Q: What are the target and the starting binder?

A: The target is an antitoxin SocA-like Panacea domain-containing protein from Bifidobacteriaceae: MTTSLDIAAWLVSHHGNNASLSNLSLNKLCYFAQVTALSTDGKTLFDDDIQAWEYGPVCPAVYHAYKHYGRLPVRAPESHVPTLSERENRIMEKTWEKYGWLSPFDLVRLSHRKGCAWSKTYKAGENATISPQLILDSDDVKGFDASATFAHAVIETKARYSNTLRLLEDS

The starting design is a 70-residue minibinder: DLLEELKAEFAKMLLKTLKEMGVDDEKIMEEAKKSIKEVLDSDDPDFSGEAARKVLEKAAEAKIEEKLNQ

Here is the predicted structure of the unmutated complex.
Amino acid sequence: MTTSLDIAAWLVSHHGNNASLSNLSLNKLCYFAQVTALSTDGKTLFDDDIQAWEYGPVCPAVYHAYKHYGRLPVRAPESHVPTLSERENRIMEKTWEKYGWLSPFDLVRLSHRKGCAWSKTYKAGENATISPQLILDSDDVKGFDASATFAHAVIETKARYSNTLRLLEDS
Amino acid sequence: DLLEELKAEFAKMLLKTLKEMGVDDEKIMEEAKKSIKEVLDSDDPDFSGEAARKVLEKAAEAKIEEKLNQ
């Protein structure tokens, strides 16, 4: 059975050199991988606990394995990198396509949306479990507006202004 | 602690983006840092795409205006 640590190790191994992954972003991406699995075929990707912490969903096993990086980018997997099944690979490809380009702020903001599983679970001072059934019944499985994200604002603004700024610089 | 990490990353990513766009004039960057600080000093900081767009557009438009006046 694939674990949350397996998913984190896979993410770091396959994307850690081209994306700035942190303990924060890894935890959110592991959560959204589970959302993607449940959205796709109603089955979990991993059975490890997901808990509602102040700044969003956390897989405690992943958090503790990577917390020694603090604020720094994660440079290497903290566990064996798994060989994923065909199903698991498709789920991870979908996850990365949908969420992998997002900033840590986008990932936190998405998890905090009203109607999402974290918002229905979170209580200050508790690390309550976010159940797979709650995720299925939540707005997490309904997607999000990509145009409202921080990541999109950066991409769009760079594209809109870069040609003009370059031409003016050459003059 | 995590909030402070998000604030630092928000500022870092916006300033990096401005540098990549060629908007690194001292006065323009100073105003951008001021705008970022205003966003981050609120009780509920707005990390949205709209907040990011406002900071980036203001700085880019100031750079364009500067070039057009040379």

Q: Where do they meet?

A: The binder's first helix runs from the target's Leu24, Tyr55 and Arg71 across Phe105 and Phe150 to Lys158. Its third helix follows the target helix bearing Glu156, Arg160 and Tyr161. Nothing here has been made or tested; structures and outcomes alike are computed.

Q: Does leucine 14 to isoleucine, with glutamate 61 to asparagine, make the binder tighter or looser?

A: Looser, by prediction. Ile14 still meets target Phe150, but the shorter Asn61 loses the hydrogen bond to target Tyr161, a plausible cause.

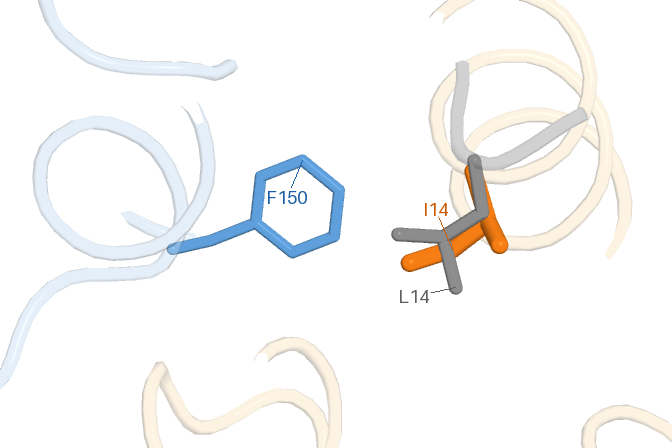
Leucine 14 to isoleucine beside Phe150, with the old side chain gray, the new orange and target residues blue. In every panel, a dashed line is a polar contact in that particular model; the text counts only contacts that most of the models share.

Q: Say we try glutamate 9 to valine and isoleucine 64 to glutamate. Gain or loss?

A: A predicted loss. Val9 keeps target Phe105, while Glu64 puts a charge against the target's largely hydrophobic Tyr161, Leu165 and Leu168, probably a poor match.

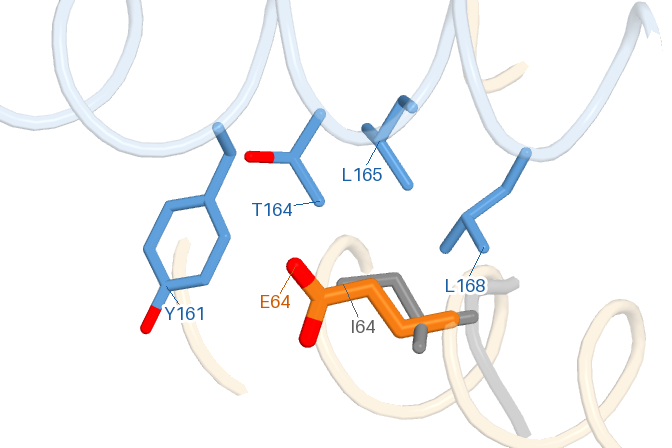
Isoleucine 64 to glutamate beside target Tyr161, Leu165 and Leu168.

Q: Is it less sticky with threonine 17 to valine, methionine 21 to glutamine, glutamate 61 to aspartate and lysine 63 to histidine?

A: Yes, far less in the model. No reliable pose emerges to explain it. The original residues touch target Val154, Lys158, Tyr161 and Leu165.

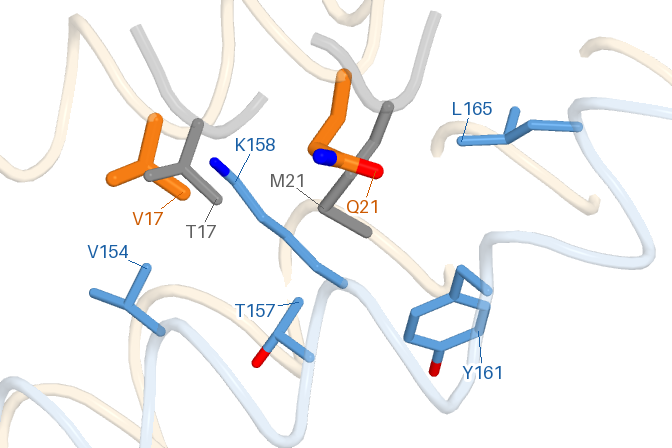
Methionine 21 to glutamine and threonine 17 to valine near target Val154, Lys158 and Tyr161.

Q: Tighter or looser with methionine 21 to leucine and serine 48 to tryptophan?

A: Much looser, as modelled. Leu21 loses target Tyr161. In the binder's loop, bulky Trp48 settles on target Phe105, possibly displacing the binder's Glu9, Phe10 and Met13, which all lose that ring.

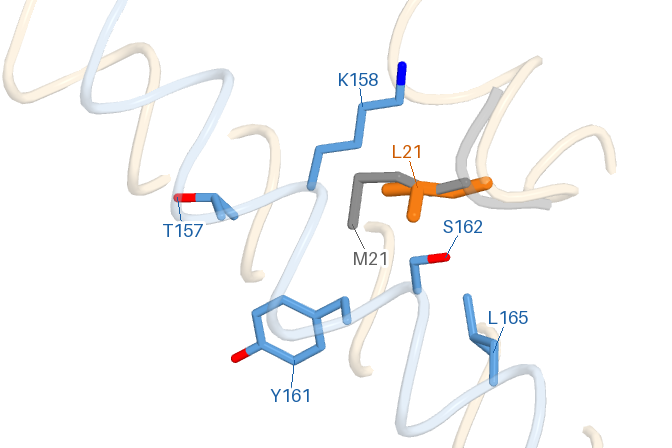
Methionine 21 to leucine beside target Lys158, Tyr161 and Leu165.

Q: Do leucine 3 to alanine and isoleucine 64 to tyrosine bring a gain or a loss?

A: A large predicted loss. The originals sit at opposite ends of the interface, Leu3 on target Tyr55 and Ile64 on target Tyr161, Thr164 and Leu168. The new pose is too uncertain to show why.

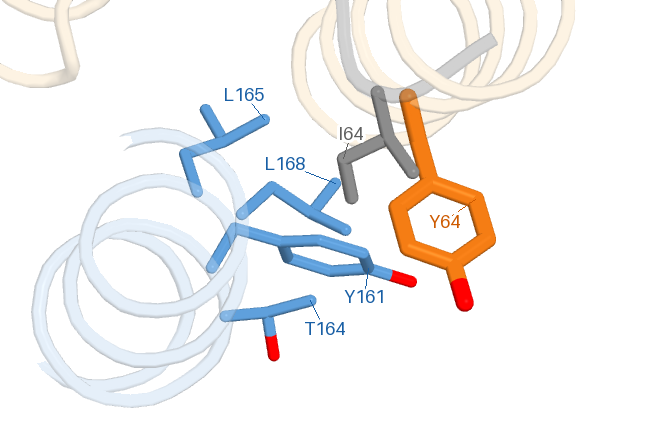
Isoleucine 64 to tyrosine near target Tyr161, Thr164 and Leu168.

Q: Does stickiness fall with glutamate 57 to arginine and alanine 60 to leucine?

A: No, it is predicted to rise, and this becomes the working design. Arg57 switches salt bridge partners from target Arg160 to Glu156. Leu60 offers target Tyr161 more hydrophobic surface. Either could help.

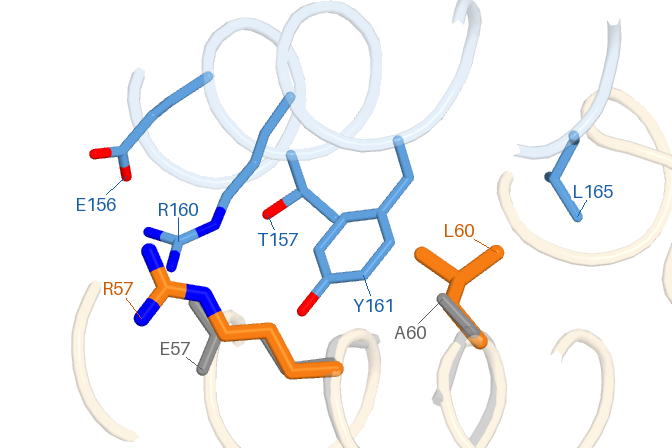
Glutamate 57 to arginine and alanine 60 to leucine beside target Glu156, Arg160 and Tyr161.

Q: Against that working design, is binding tighter or looser with alanine 8 to isoleucine, glutamate 9 to aspartate, lysine 12 to glutamate and arginine 57 to glutamate?

A: Tighter, by prediction, and all four carry forward. Asp9 and Glu12 form salt bridges with target Arg71, and Glu57 regains target Arg160. Arg57 thus seems dispensable, while Leu60 stays.

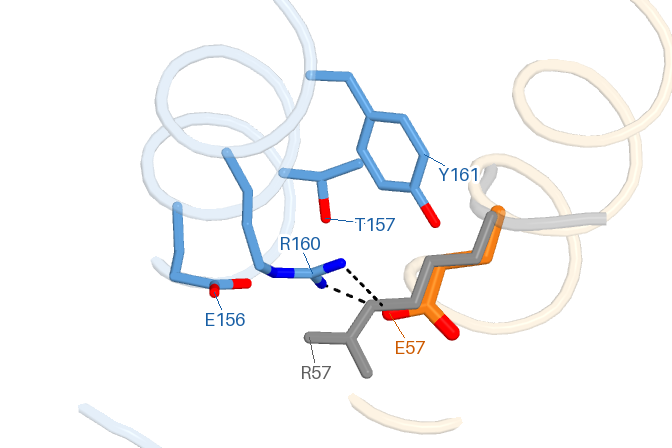
Arginine 57 to glutamate beside target Glu156 and Arg160.

Q: Suppose we add isoleucine 8 to threonine and aspartate 9 to tyrosine. Gain or loss?

A: A computed loss. Thr8 touches target Arg71, but uncharged Tyr9 gives up the salt bridge there and moves from target Phe105 to Pro104, which may explain it.

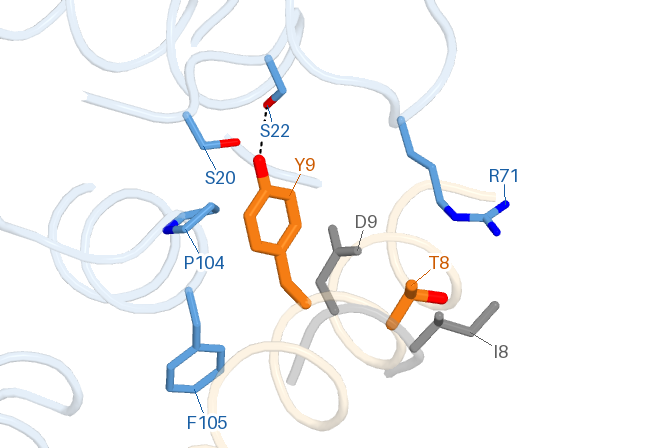
Aspartate 9 to tyrosine and isoleucine 8 to threonine near target Arg71, Pro104 and Phe105.

Q: Is it less sticky with methionine 13 to arginine and phenylalanine 47 to methionine?

A: No, stickier in the model, so both join the working design. Arg13 lies against target Phe105 and Phe150, presumably using its long carbon stem, and also reaches Ser103. Met47 keeps target Phe105. Neither replacement is isolated.

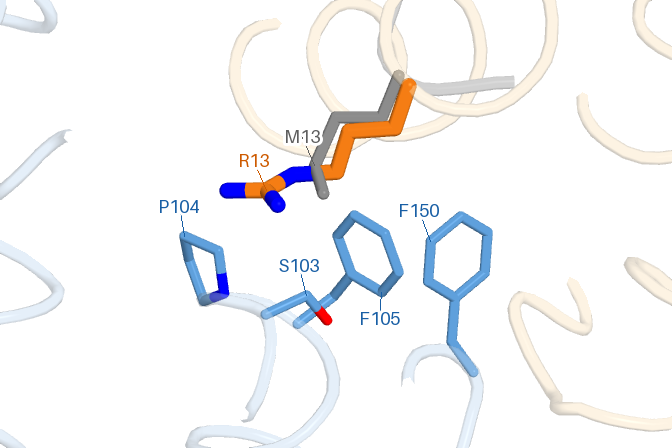
Methionine 13 to arginine beside target Ser103, Phe105 and Phe150.

Q: Tighter or looser with glutamate 5 to glutamine and methionine 21 to valine?

A: Far looser, by prediction. Gln5 still touches target Arg71, but Val21 falls short of target Tyr161, suggesting that methionine's reach matters.

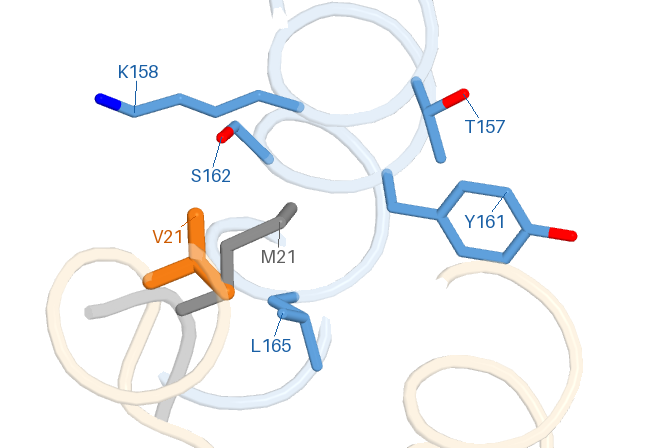
Methionine 21 to valine beside target Lys158, Tyr161 and Leu165.

Q: Take leucine 2 to glutamate, methionine 47 to phenylalanine, valine 55 to isoleucine and leucine 60 to alanine. Gain or loss?

A: A large modelled loss. Contact partners stay the same, and position 55 has no steady one, so they don't explain it. Thinner packing of Ala60 against target Tyr161 is one possibility.

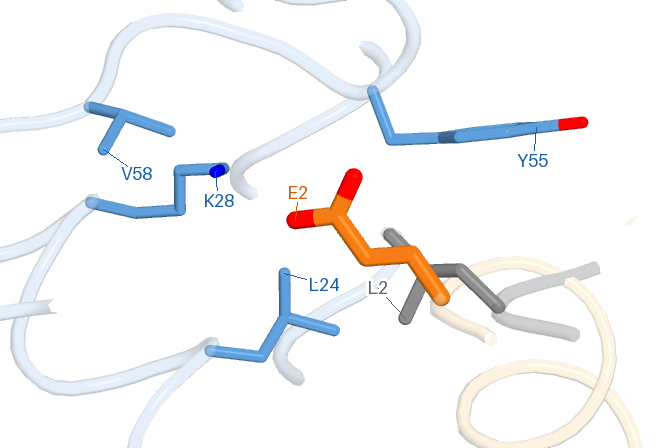
Leucine 2 to glutamate beside target Leu24 and Tyr55.

Q: Do glycine 49 to alanine and arginine 53 to histidine make it less sticky?

A: Yes, much less, as computed. Ala49 loses the backbone hydrogen bond to target Ala148. The shorter, mostly neutral His53 trades a salt bridge with target Glu156 for hydrogen bonds to Glu156 and Thr157.

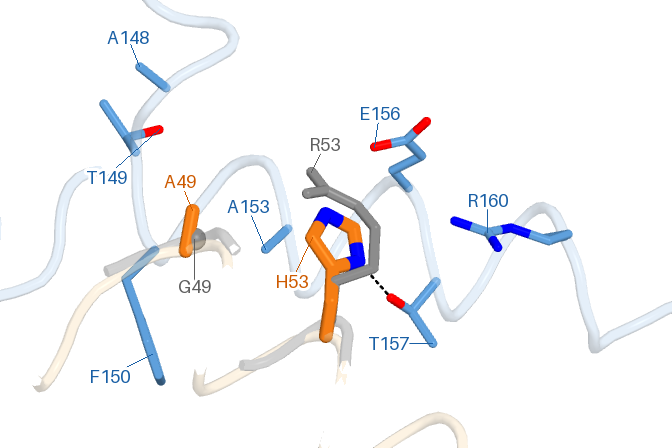
Arginine 53 to histidine and glycine 49 to alanine near target Ala148, Glu156 and Thr157.

Q: Tighter or looser with leucine 3 to tyrosine and glutamate 57 to threonine?

A: Neither; predicted affinity is about level, and the working design stays. Tyr3 rests more fully on target Tyr55, while Thr57 drops the salt bridge to target Arg160. The effects may be small or may cancel.

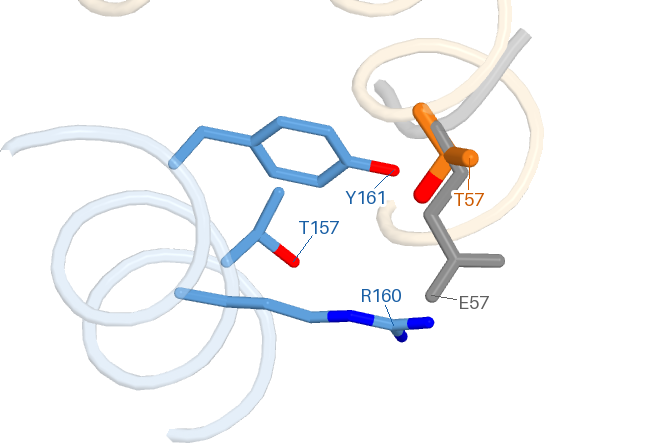
Glutamate 57 to threonine beside target Thr157, Arg160 and Tyr161.

Q: Gain or loss from glutamate 5 to aspartate and threonine 17 to valine?

A: No real change is predicted, so neither is kept. Asp5 stays on target Arg71. Val17, similar in shape to threonine, keeps target Val154 and Lys158, so the hydroxyl seems unnecessary.

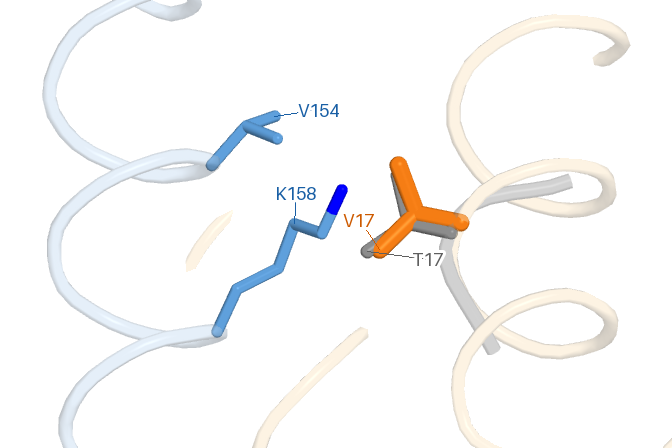
Threonine 17 to valine beside target Val154 and Lys158.

Q: Is it less sticky with glutamate 5 to aspartate and glycine 49 to alanine?

A: No, about equally sticky in the model, and the working design stands. Ala49 again loses the hydrogen bond to target Ala148, which points to His53 as the likelier cause of the earlier drop.

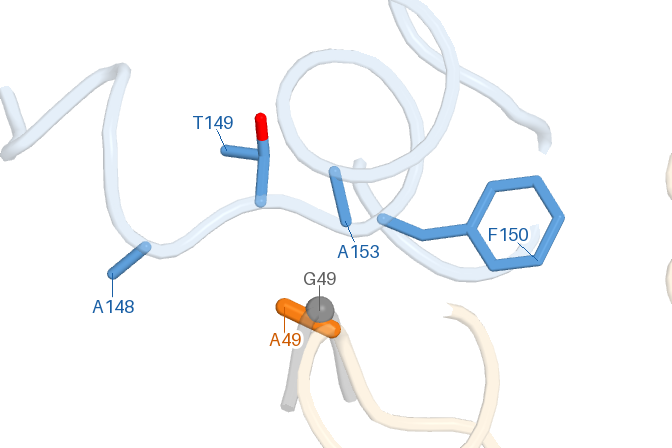
Glycine 49 to alanine beside target Ala148, Thr149 and Phe150.

Q: Tighter or looser with glycine 49 to tyrosine, alanine 52 to methionine, leucine 56 to valine and leucine 60 to tryptophan?

A: Far looser, by prediction, with no trustworthy pose. This face of the third helix normally lies along target Ala148, Phe150, Val154 and Tyr161, and three larger side chains may overcrowd it.

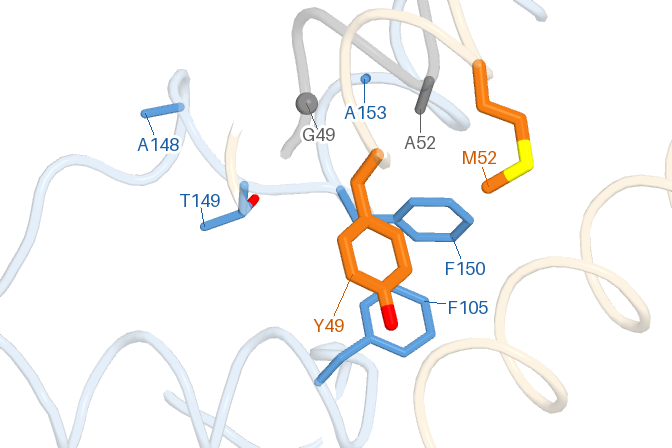
Glycine 49 to tyrosine and alanine 52 to methionine, laid onto the earlier pose near target Ala148 and Phe150.

Q: Say we choose methionine 21 to phenylalanine and leucine 60 to isoleucine. Gain or loss?

A: A large predicted loss. Ile60 keeps target Tyr161 and adds Leu165, but Phe21 misses that tyrosine, and binder Thr17 loses target Lys158. A rigid ring may fit poorly where flexible methionine sits.

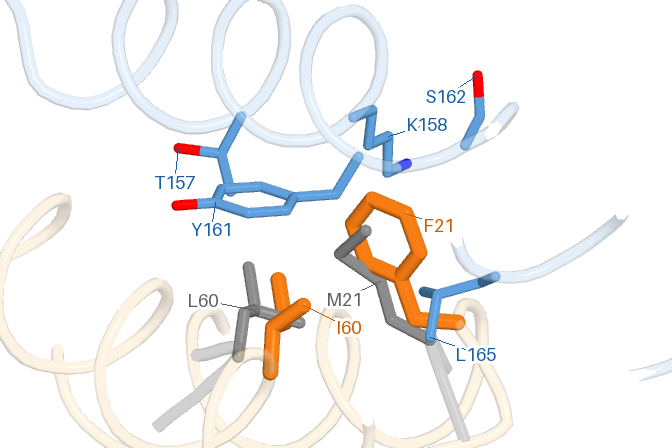
Methionine 21 to phenylalanine and leucine 60 to isoleucine beside target Lys158, Tyr161 and Leu165.

Q: Does stickiness fall with leucine 2 to glutamate, glutamate 5 to aspartate, threonine 17 to valine and leucine 68 to arginine?

A: No, it is expected to stay about the same, and none is kept. All retain their partners, with Glu2 on target Leu24 and Tyr55 and Arg68 just grazing target Leu168. Glu2 alone therefore probably doesn't explain the earlier loss involving it.

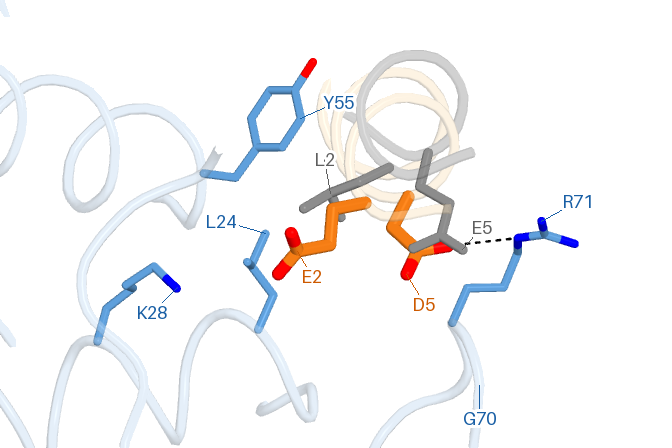
Leucine 2 to glutamate and glutamate 5 to aspartate near target Leu24, Tyr55 and Arg71.

Q: Which design is best overall?

A: The one carrying Ile8, Asp9, Glu12, Arg13, Met47 and Leu60, predicted to bind far better than the start, with a confidently modelled interface: DLLEELKIDFAERLLKTLKEMGVDDEKIMEEAKKSIKEVLDSDDPDMSGEAARKVLEKALEAKIEEKLNQ

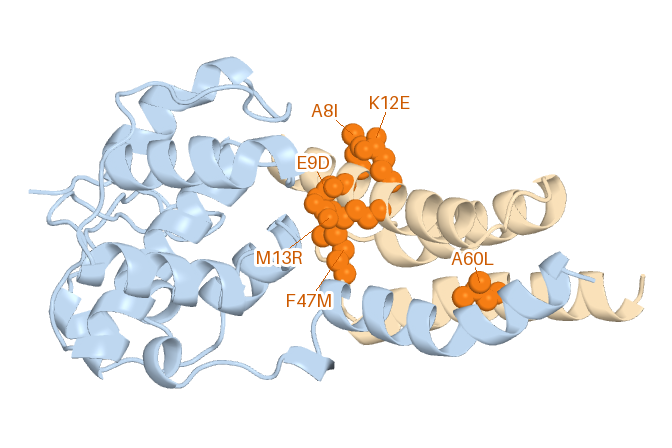
The final complex, target pale blue and binder pale orange, with side chains that differ from the start as orange spheres.

Q: What does this target want from a binder?

A: The predictions favor hydrophobic packing around target Tyr161 from Met21, Leu60 and Ile64, plus a hydrogen bond from Glu61. Every design replacing Met21 fares far worse, though each includes other replacements. Over the target's Phe105 and Phe150 patch, they favor Phe10, Leu14 and the long, flexible Arg13 and Met47.

They also favor Arg53 opposite target Glu156, and acidic residues at binder positions 9 and 12 near target Arg71, although the Arg71 salt bridges are absent from the final model. Binder positions 2, 5, 17 and 57 appear more forgiving. The things to avoid, judging from combined replacements, are glutamate or tyrosine at 64 and bulky side chains at 48, 49 and 52.